The starting design was a minibinder of 69 residues, folded into two helices and set against the terminase small subunit from Smoothievirus, or possibly one domain of it.

Target sequence: MTPAEHYRAAVDLARESDQLARAILNQRSSVDPLNPVSMARLNGSISRVEQLQMRAQTQALLSIAAANLPLTALIGADADPED

Starting binder: SEELRRAYREAKDARRRYLEAAGRFAASSSGDPDSPERAIELDKAGFEYLEARMELREARVRFFRDLLQ

The two are predicted to dock like this:
């Protein structure tokens, strides 16, 4: 995969994550925590946002690595170590 | 970057609180009088985590933009 392909993937994943997160935040008042379907949707959407953001971060780092920059130069660009 | 490290720490803390609320909710069974309270706590923690994830995402964009300058 070329640097440009990694960059495009990162942008697309980040855009999808942003759209999903903003949609959920805009509909916060419609989430009923006493409704199991509503809570399952919220939890699933949070997991999806997390996954998309992690994948976008990985693609962004791969874009830089494919351009021959050492990954150690990315001091503040930590991967999420929780996953 | 101090902004990115702070956003990362805040997202990590919000994730921990979200997972703890999920654990407390899962430990409550149907018919447990605390189950509605646990669901409300989970809802609140979920939205707090979502907000922190978005702040982290914005901090990452700024960091990468500055790095490539």
């Amino acid at each position: 995969m070329t640097p440009a392909e990694h960059y495009r993937a990162a942008v697309d994943l980040a855009r999808e994550s942003d759209q999903l997160a903003r949609a959920i935040l805009n509909q916060r008042s419609s989430v009923d925590p006493l409704n199991p379907v509503s809570m399952a949707r919220l939890n699933g959407s949070i997991s999806r946002v997390e996954q998309l953001q992690m994948r976008a971060q990985t693609q962004a780092l791969l874009s830089i690595a494919a351009a021959n920059l050492p990954l150690t130069a990315l001091i503040g660009a930590d991967a999420d170590p929780e996953d | 970057s101090e902004e990115l490290r702070r956003a990362y720490r805040e997202a990590k803390d919000a994730r921990r609180r979200y997972l703890e609320a999920a654990g407390r909710f899962a430990a409550s069974s149907s018919g447990d009088p605390d189950s509605p309270e646990r669901a409300i706590e989970l809802d609140k923690a979920g939205f707090e985590y979502l907000e922190a994830r978005m702040e982290l995402r914005e901090a990452r964009v700024r960091f990468f933009r500055d790095l490539l300058q």

The binder's second helix made most of the contacts. Its Phe47 and Leu50 rested on a largely nonpolar patch around the target's Ile24 and Leu25, while its Phe64 lay against the target's Ala60, Leu61 and Ile64. Between them, binder Arg53 and Arg57 made polar contacts, and the first helix added support along one side. All structures and binding changes described here came from computation, and none was measured. Each mutant was compared with the parent sequence, meaning the best design up to that point, and every edit refers to the binder.

The first mutant was Tyr8Pro + Tyr49Asn. Tyr8, in the first helix, had leaned on the target's Asp80, while Tyr49, in the second, had touched target Ile46 and hydrogen-bonded to Glu50. Predicted affinity fell sharply, and no reliable bound arrangement emerged. Proline disrupts helices and asparagine lacks tyrosine's reach, so either edit could have been responsible.

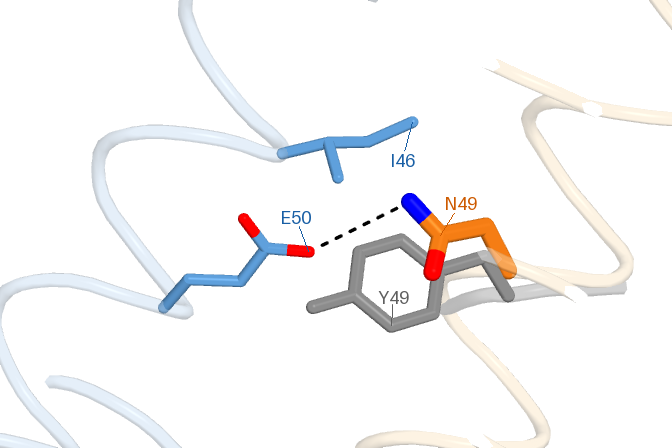
Tyr49Asn beside target Ile46 and Glu50, with the old side chain gray, the new one orange and target residues blue. Here and below, any dashes link polar atoms that lie close in one sampled model; only those that persist from model to model count as bonds in the text.

Leu42Thr + Phe64Tyr changed both ends of the second helix. Leu42 had touched the target's Met39, and Phe64 its Gln57, Ala60, Leu61, Ile64 and Ala77. Predicted affinity was essentially unchanged, so the parent sequence stayed. Thr42 still reached Met39, while Tyr64 instead met target Leu74 and hydrogen-bonded to Asp78, perhaps trading one set of contacts for another of similar worth.

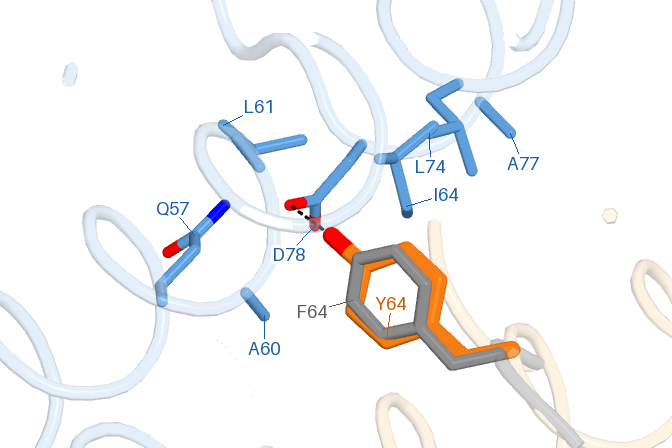
Phe64Tyr among target residues including Leu61, Ile64, Leu74 and Asp78.

Tyr49Ile + Leu50Trp altered the middle of that helix, where Tyr49 met the target's Ile46 and Glu50, and Leu50 nestled among its Ala21, Ile24, Leu25 and Val49. This mutant was expected to be a much weaker binder, and it could not be placed on the target with confidence. Tryptophan may have been too bulky for the site, and isoleucine could not supply tyrosine's hydrogen bond.

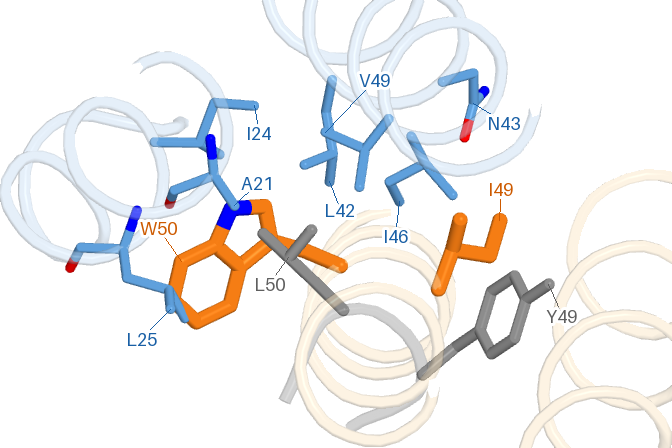
Tyr49Ile and Leu50Trp laid onto the earlier pose, near target Ala21, Ile24, Leu25, Ile46 and Val49.

Arg5Phe + Met54Arg paired a position that made no lasting contact with a methionine lying against the target's Asp18 and Ala21. Predicted affinity decreased greatly. The binder shifted, Phe5 found no partner and Arg54 only grazed target Leu25. A charged group probably suited the surface around Ala21 poorly, even with an aspartate nearby.

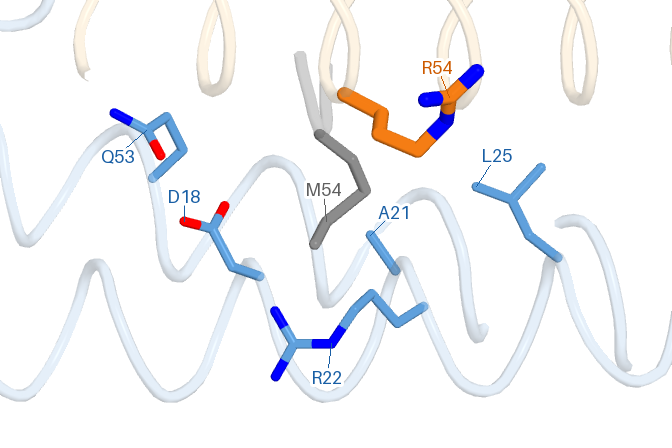
Met54Arg with target Asp18, Ala21, Arg22 and Leu25.

In Leu4Tyr + Leu67Tyr, the edits lay near the binder's termini, where Leu4 had brushed the target's Gly76 and Ala77, and Leu67 its Ile64 and Ala73. The mutant was predicted to bind about as tightly as the parent sequence and was not kept. Tyr4 reached target Asp78, while Tyr67 touched Ile64 and Leu74 and hydrogen-bonded to the Pro70 backbone. Extra contacts with these peripheral loops apparently counted for little.

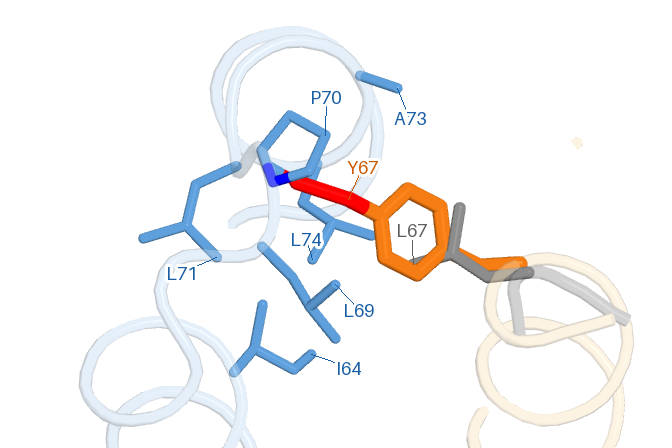
Leu67Tyr near target Ile64, Pro70 and Leu74.

Ile40Lys + Val61Glu put charges at two positions on the second helix. Ile40 had rested on the target's Pro33, and Val61 had no steady partner. Predicted affinity rose, and this mutant became the parent sequence. Lys40 still lay against Pro33 and Glu61 stayed clear of the target, so the contacts did not explain the gain. Both new residues favor helices more than the β-branched ones they replaced, which may have helped.

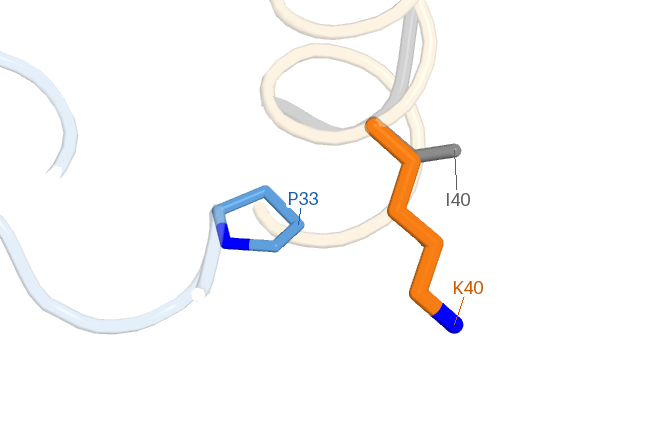
Ile40Lys next to target Pro33.

Tyr18Asn + Glu51Ile + Arg57Glu changed three residues with polar contacts. Tyr18 had hydrogen-bonded to the target's Asn43 and touched Ile46, while Glu51 and Arg57 had formed salt bridges with its Arg28 and Asp18, respectively. The result was predicted to bind far more weakly. Asn18 lost touch with the target, Ile51 barely reached its Leu25, and Glu57 kept only a contact with its Gln53. Placing an acid near Asp18 was plausibly costly, though the three losses could not be separated.

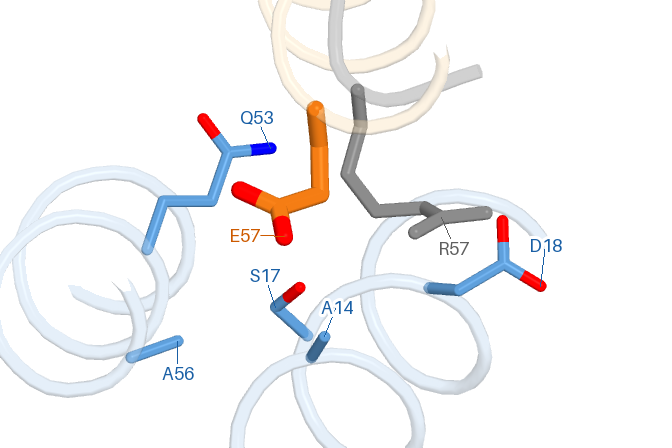
Arg57Glu with target Ala14, Asp18 and Gln53.

Lys40Val + Arg57Tyr replaced the lysine on the target's Pro33 and the arginine paired with its Asp18. Predicted affinity decreased. Val40 kept the proline contact, and Tyr57 lay against target Ala14, Arg15 and Asp18 without a salt bridge. Binder Met54 also lost its hold on Asp18 and Ala21. Together with the glutamate mutant, this suggested that position 57 preferred a positive charge.

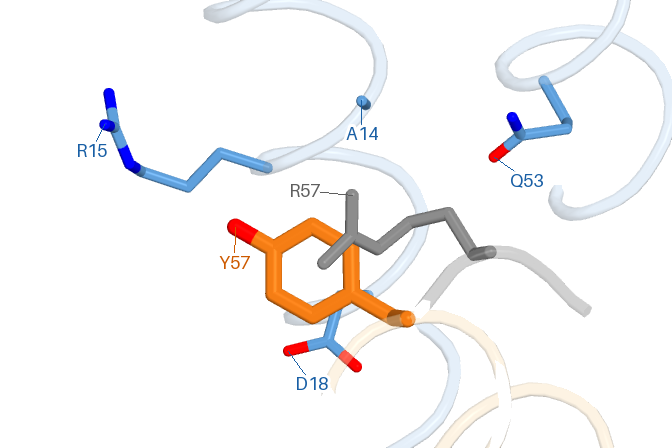
Arg57Tyr against target Ala14, Arg15 and Asp18.

Arg53Phe + Met54Leu changed an arginine hydrogen-bonded to the target's Gln53 and a methionine touching its Asp18 and Ala21. A much weaker binder was expected from this pair. Phe53 met target Ala21, Val49 and Gln53, and Leu54 spread to Arg22 and Leu25, but binder Leu50 came away from Val49. The added nonpolar contact seemingly could not replace the hydrogen bonds and may have disturbed the neighboring fit.

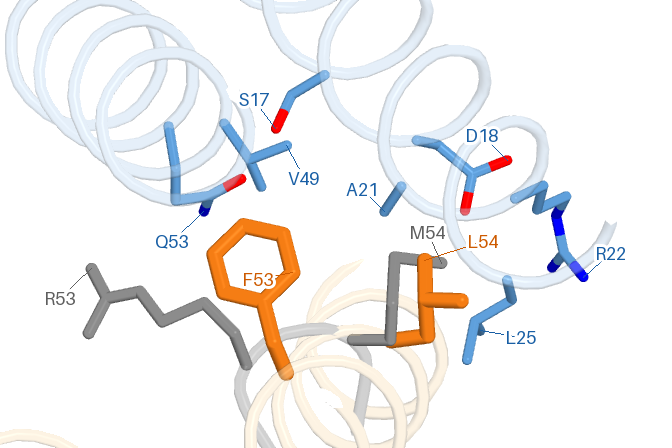
Arg53Phe and Met54Leu near target Asp18, Ala21, Leu25, Val49 and Gln53.

Arg60Ala + Phe64Pro lay toward the end of the second helix, where Arg60 hydrogen-bonded to the target's Gln57 and Phe64 covered its Ala60 and Ile64. Predicted affinity fell steeply. Neither new residue held a contact, and the binder moved, losing touch with target Pro33 at the far end. Removing two large side chains while putting proline into a helix probably undid this anchor.

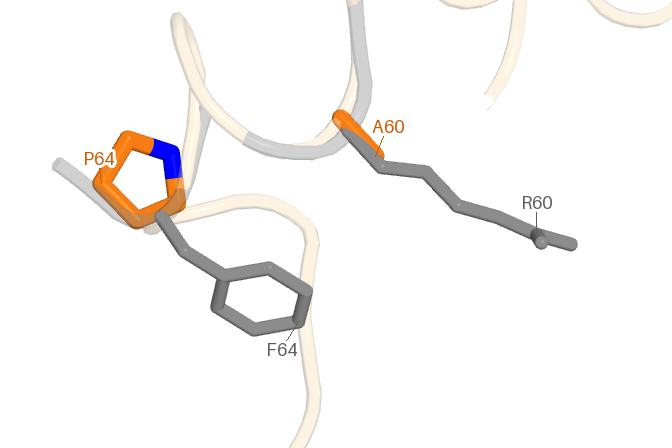
Arg60Ala and Phe64Pro, with the old binder laid onto the new pose and no target residue drawn.

Phe25Tyr + Pro36Ala + Ala39Gly clustered around the turn between the helices. Phe25 had made no steady contact, while Pro36 and Ala39 had touched the target's Leu34 and Pro33, respectively. The mutant was predicted to bind more tightly, and all three edits passed into the parent sequence. Tyr25 now rested on target Met39, whereas Ala36 and Gly39 only skimmed the surface. Farther away, binder Arg60 gained a salt bridge to target Glu82, and binder Glu51 lost its bridge to Arg28. The smaller residues may have let the binder settle differently, but no single edit could be credited.

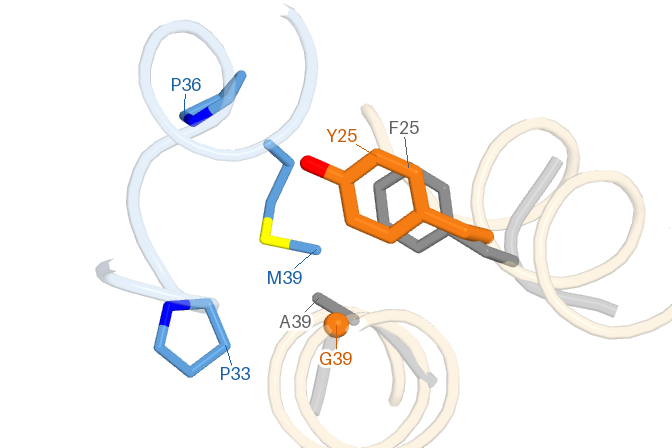
Phe25Tyr and Ala39Gly with target Pro33, Pro36 and Met39.

Arg9Gln + Glu41Asp + Phe47Leu combined two positions away from the interface with the ring that spanned the target's Ile24, Leu25, Arg28, Val31 and Leu42. Predicted affinity dropped by a wide margin. Gln9 and Asp41 touched nothing steadily, and Leu47 retained only Arg28. Leucine was probably too small to fill this broad patch, although the other edits could have affected the helices.

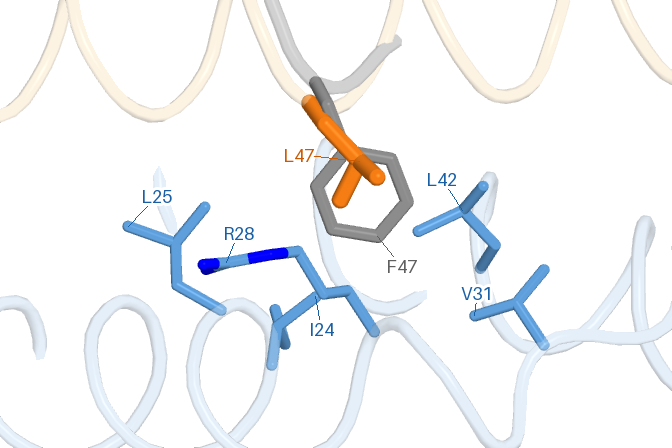
Phe47Leu amid target Ile24, Leu25, Arg28, Val31 and Leu42.

Leu42Ala + Asp43Leu + Arg53Phe came next. Leu42 had touched the target's Met39, Asp43 had skimmed the area around its Pro33, and Arg53 by now bridged to its Glu82 as well as bonding to Gln53. This mutant was expected to be a weaker binder. Ala42 hardly reached Met39, Leu43 met target Val31, Pro33 and Met39, and Phe53 again lay on Ala21, Val49 and Gln53. Losing the arginine's polar links may have outweighed the new packing.

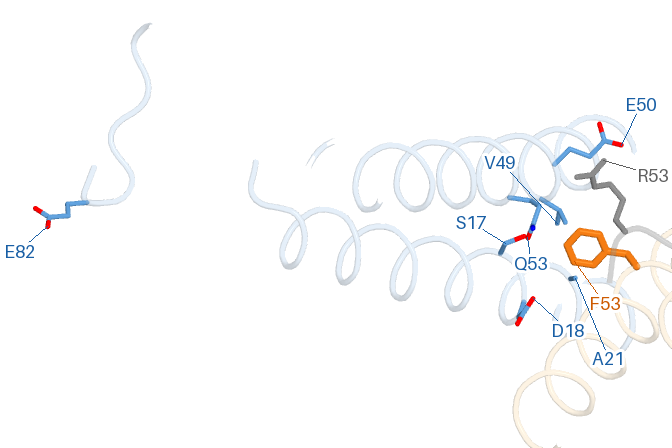
Arg53Phe with target Ala21, Val49, Gln53 and Glu82.

In Tyr8His + Leu68Lys, the tyrosine had touched the target's Ala77 and Glu82 and hydrogen-bonded to Asp80, while the leucine had just grazed its Leu69. Predicted affinity fell. Neither replacement kept a steady contact. Histidine was likely too short to hold the target's acidic tail as tyrosine had.

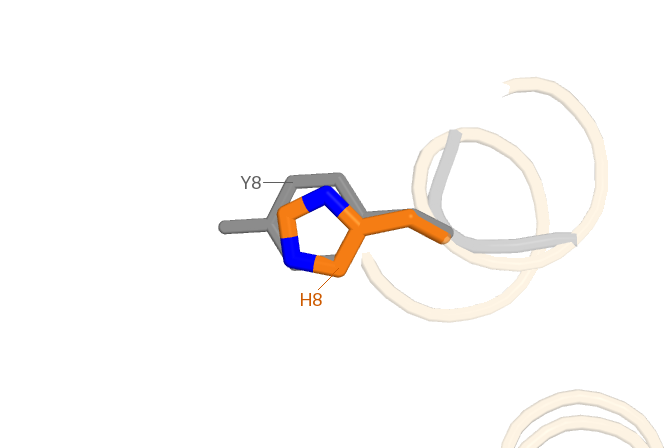
Tyr8His and Leu68Lys, with the old binder laid onto the new pose and no target residue drawn.

Phe64Arg + Leu67Met replaced the ring lying on the target's Gln57, Ala60, Leu61 and Ile64, along with the leucine on its Leu74. The pair was predicted to bind more weakly than the parent sequence. Both new side chains lost contact with the target. Because tyrosine had been tolerated at each position, a ring or a compact nonpolar group seemed to suit this surface better than a long, flexible chain.

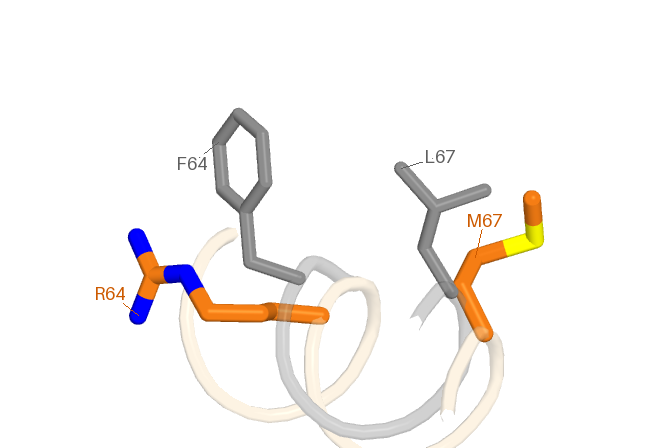
Phe64Arg and Leu67Met, with the old binder laid onto the new pose and no target residue drawn.

Asp43Leu + Gly46Ala added nonpolar bulk where Asp43 had skimmed the target's Val31, Pro33 and their neighbors, and Gly46 its Ile46. Predicted affinity held level, and the parent sequence was retained. Leu43 settled on target Val31 and Pro33, and Ala46 on Leu42. This edge appeared to accept extra packing without rewarding it, making Leu43 an unlikely cause of the earlier decline.

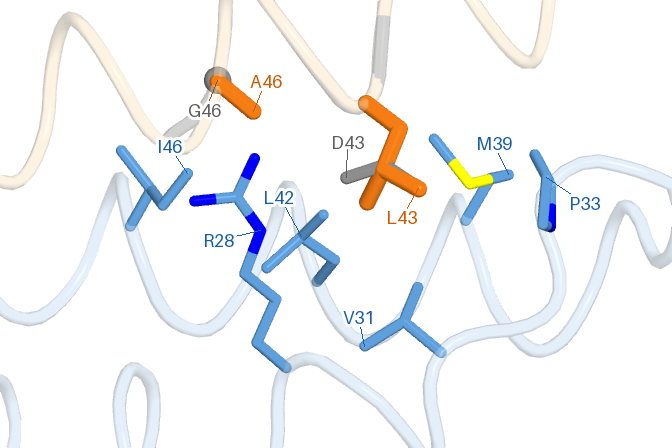
Asp43Leu and Gly46Ala near target Val31, Pro33, Leu42 and Ile46.

Phe47Leu + Arg53Phe + Met54Leu brought together edits to the ring on the target's Ile24 patch, the arginine linked to its Gln53 and Glu82, and the methionine on its Ala21. Predicted affinity decreased. Leu47 touched only target Leu25 and Arg28, Phe53 met Val49 and Gln53, and Leu54 reached Asp18, Ala21 and Arg22. Lost packing and polar bonds were again likely causes. The decline was milder than in two earlier mutants sharing some of these edits, which the contacts did not explain.

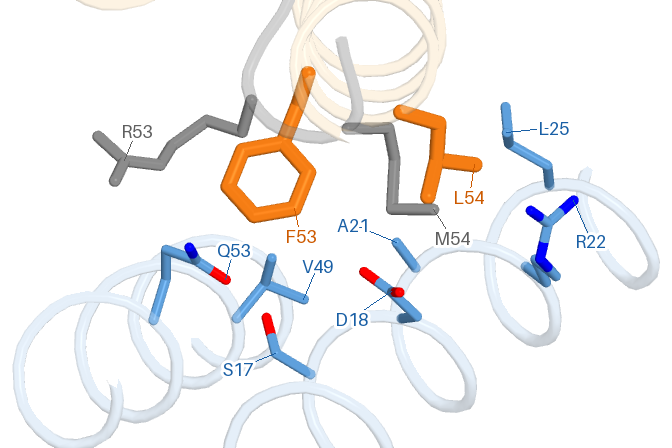
Arg53Phe and Met54Leu with target Asp18, Ala21, Arg22, Val49 and Gln53.

Arg9Gln + Arg53Phe changed one arginine with no steady partner and another bonded to the target's Gln53 and Glu82. This mutant was predicted to bind more weakly. Gln9 stayed off the interface, while Phe53 rested on target Ala21, Val49 and Gln53 with no polar links. This came closest to isolating position 53, and it supported the inference that arginine's charge and hydrogen bonds mattered there.

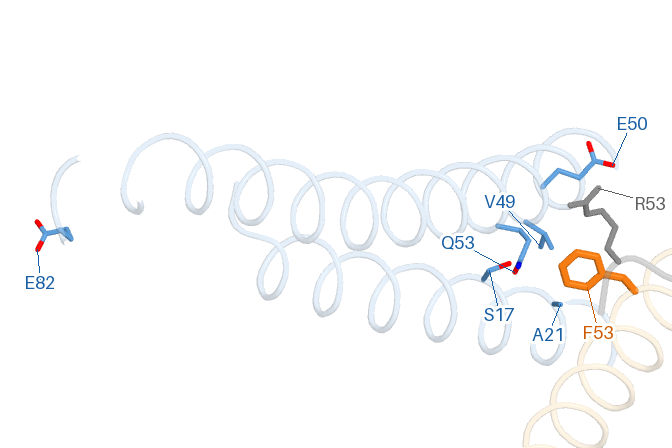
Arg53Phe beside target Ala21, Val49, Glu50, Gln53 and Glu82.

The best design overall carried Phe25Tyr + Pro36Ala + Ala39Gly + Ile40Lys + Val61Glu. It was expected to be a much stronger binder than the starting design, and its interface was modelled with confidence.

Final binder: SEELRRAYREAKDARRRYLEAAGRYAASSSGDPDSAERGKELDKAGFEYLEARMELREARERFFRDLLQ

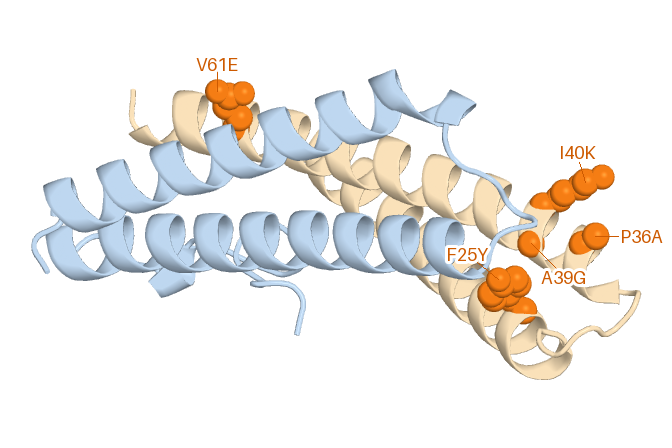
The whole final complex, with the target pale blue, the binder pale orange and the side chains that differ from the start as orange spheres.

For this target, the predictions favored two nonpolar anchors with a polar stretch between them. One anchor used the binder's Phe47 and Leu50 on the patch around target Ile24 and Leu25, with Met54 alongside on Ala21. The other used an aromatic ring at binder position 64, near target Leu61 and Ile64. Between them, binder arginines at 53, 57 and 60 engaged the target's Gln53, Asp18 and Glu82. Binder tyrosines at 8, 18 and 49 combined packing with hydrogen bonds to target Asp80, Asn43 and Glu50, respectively.

The predicted gains came from the margins, with a tyrosine at binder position 25, small residues at 36 and 39, and charged ones at 40 and 61, each tested only as part of a group. The predictions disfavored mutants that put proline within a helix, shrank Phe47, enlarged Leu50, placed a charge at 54 or 64, or gave up the interface arginines and tyrosines, even when the replacement touched more of the target.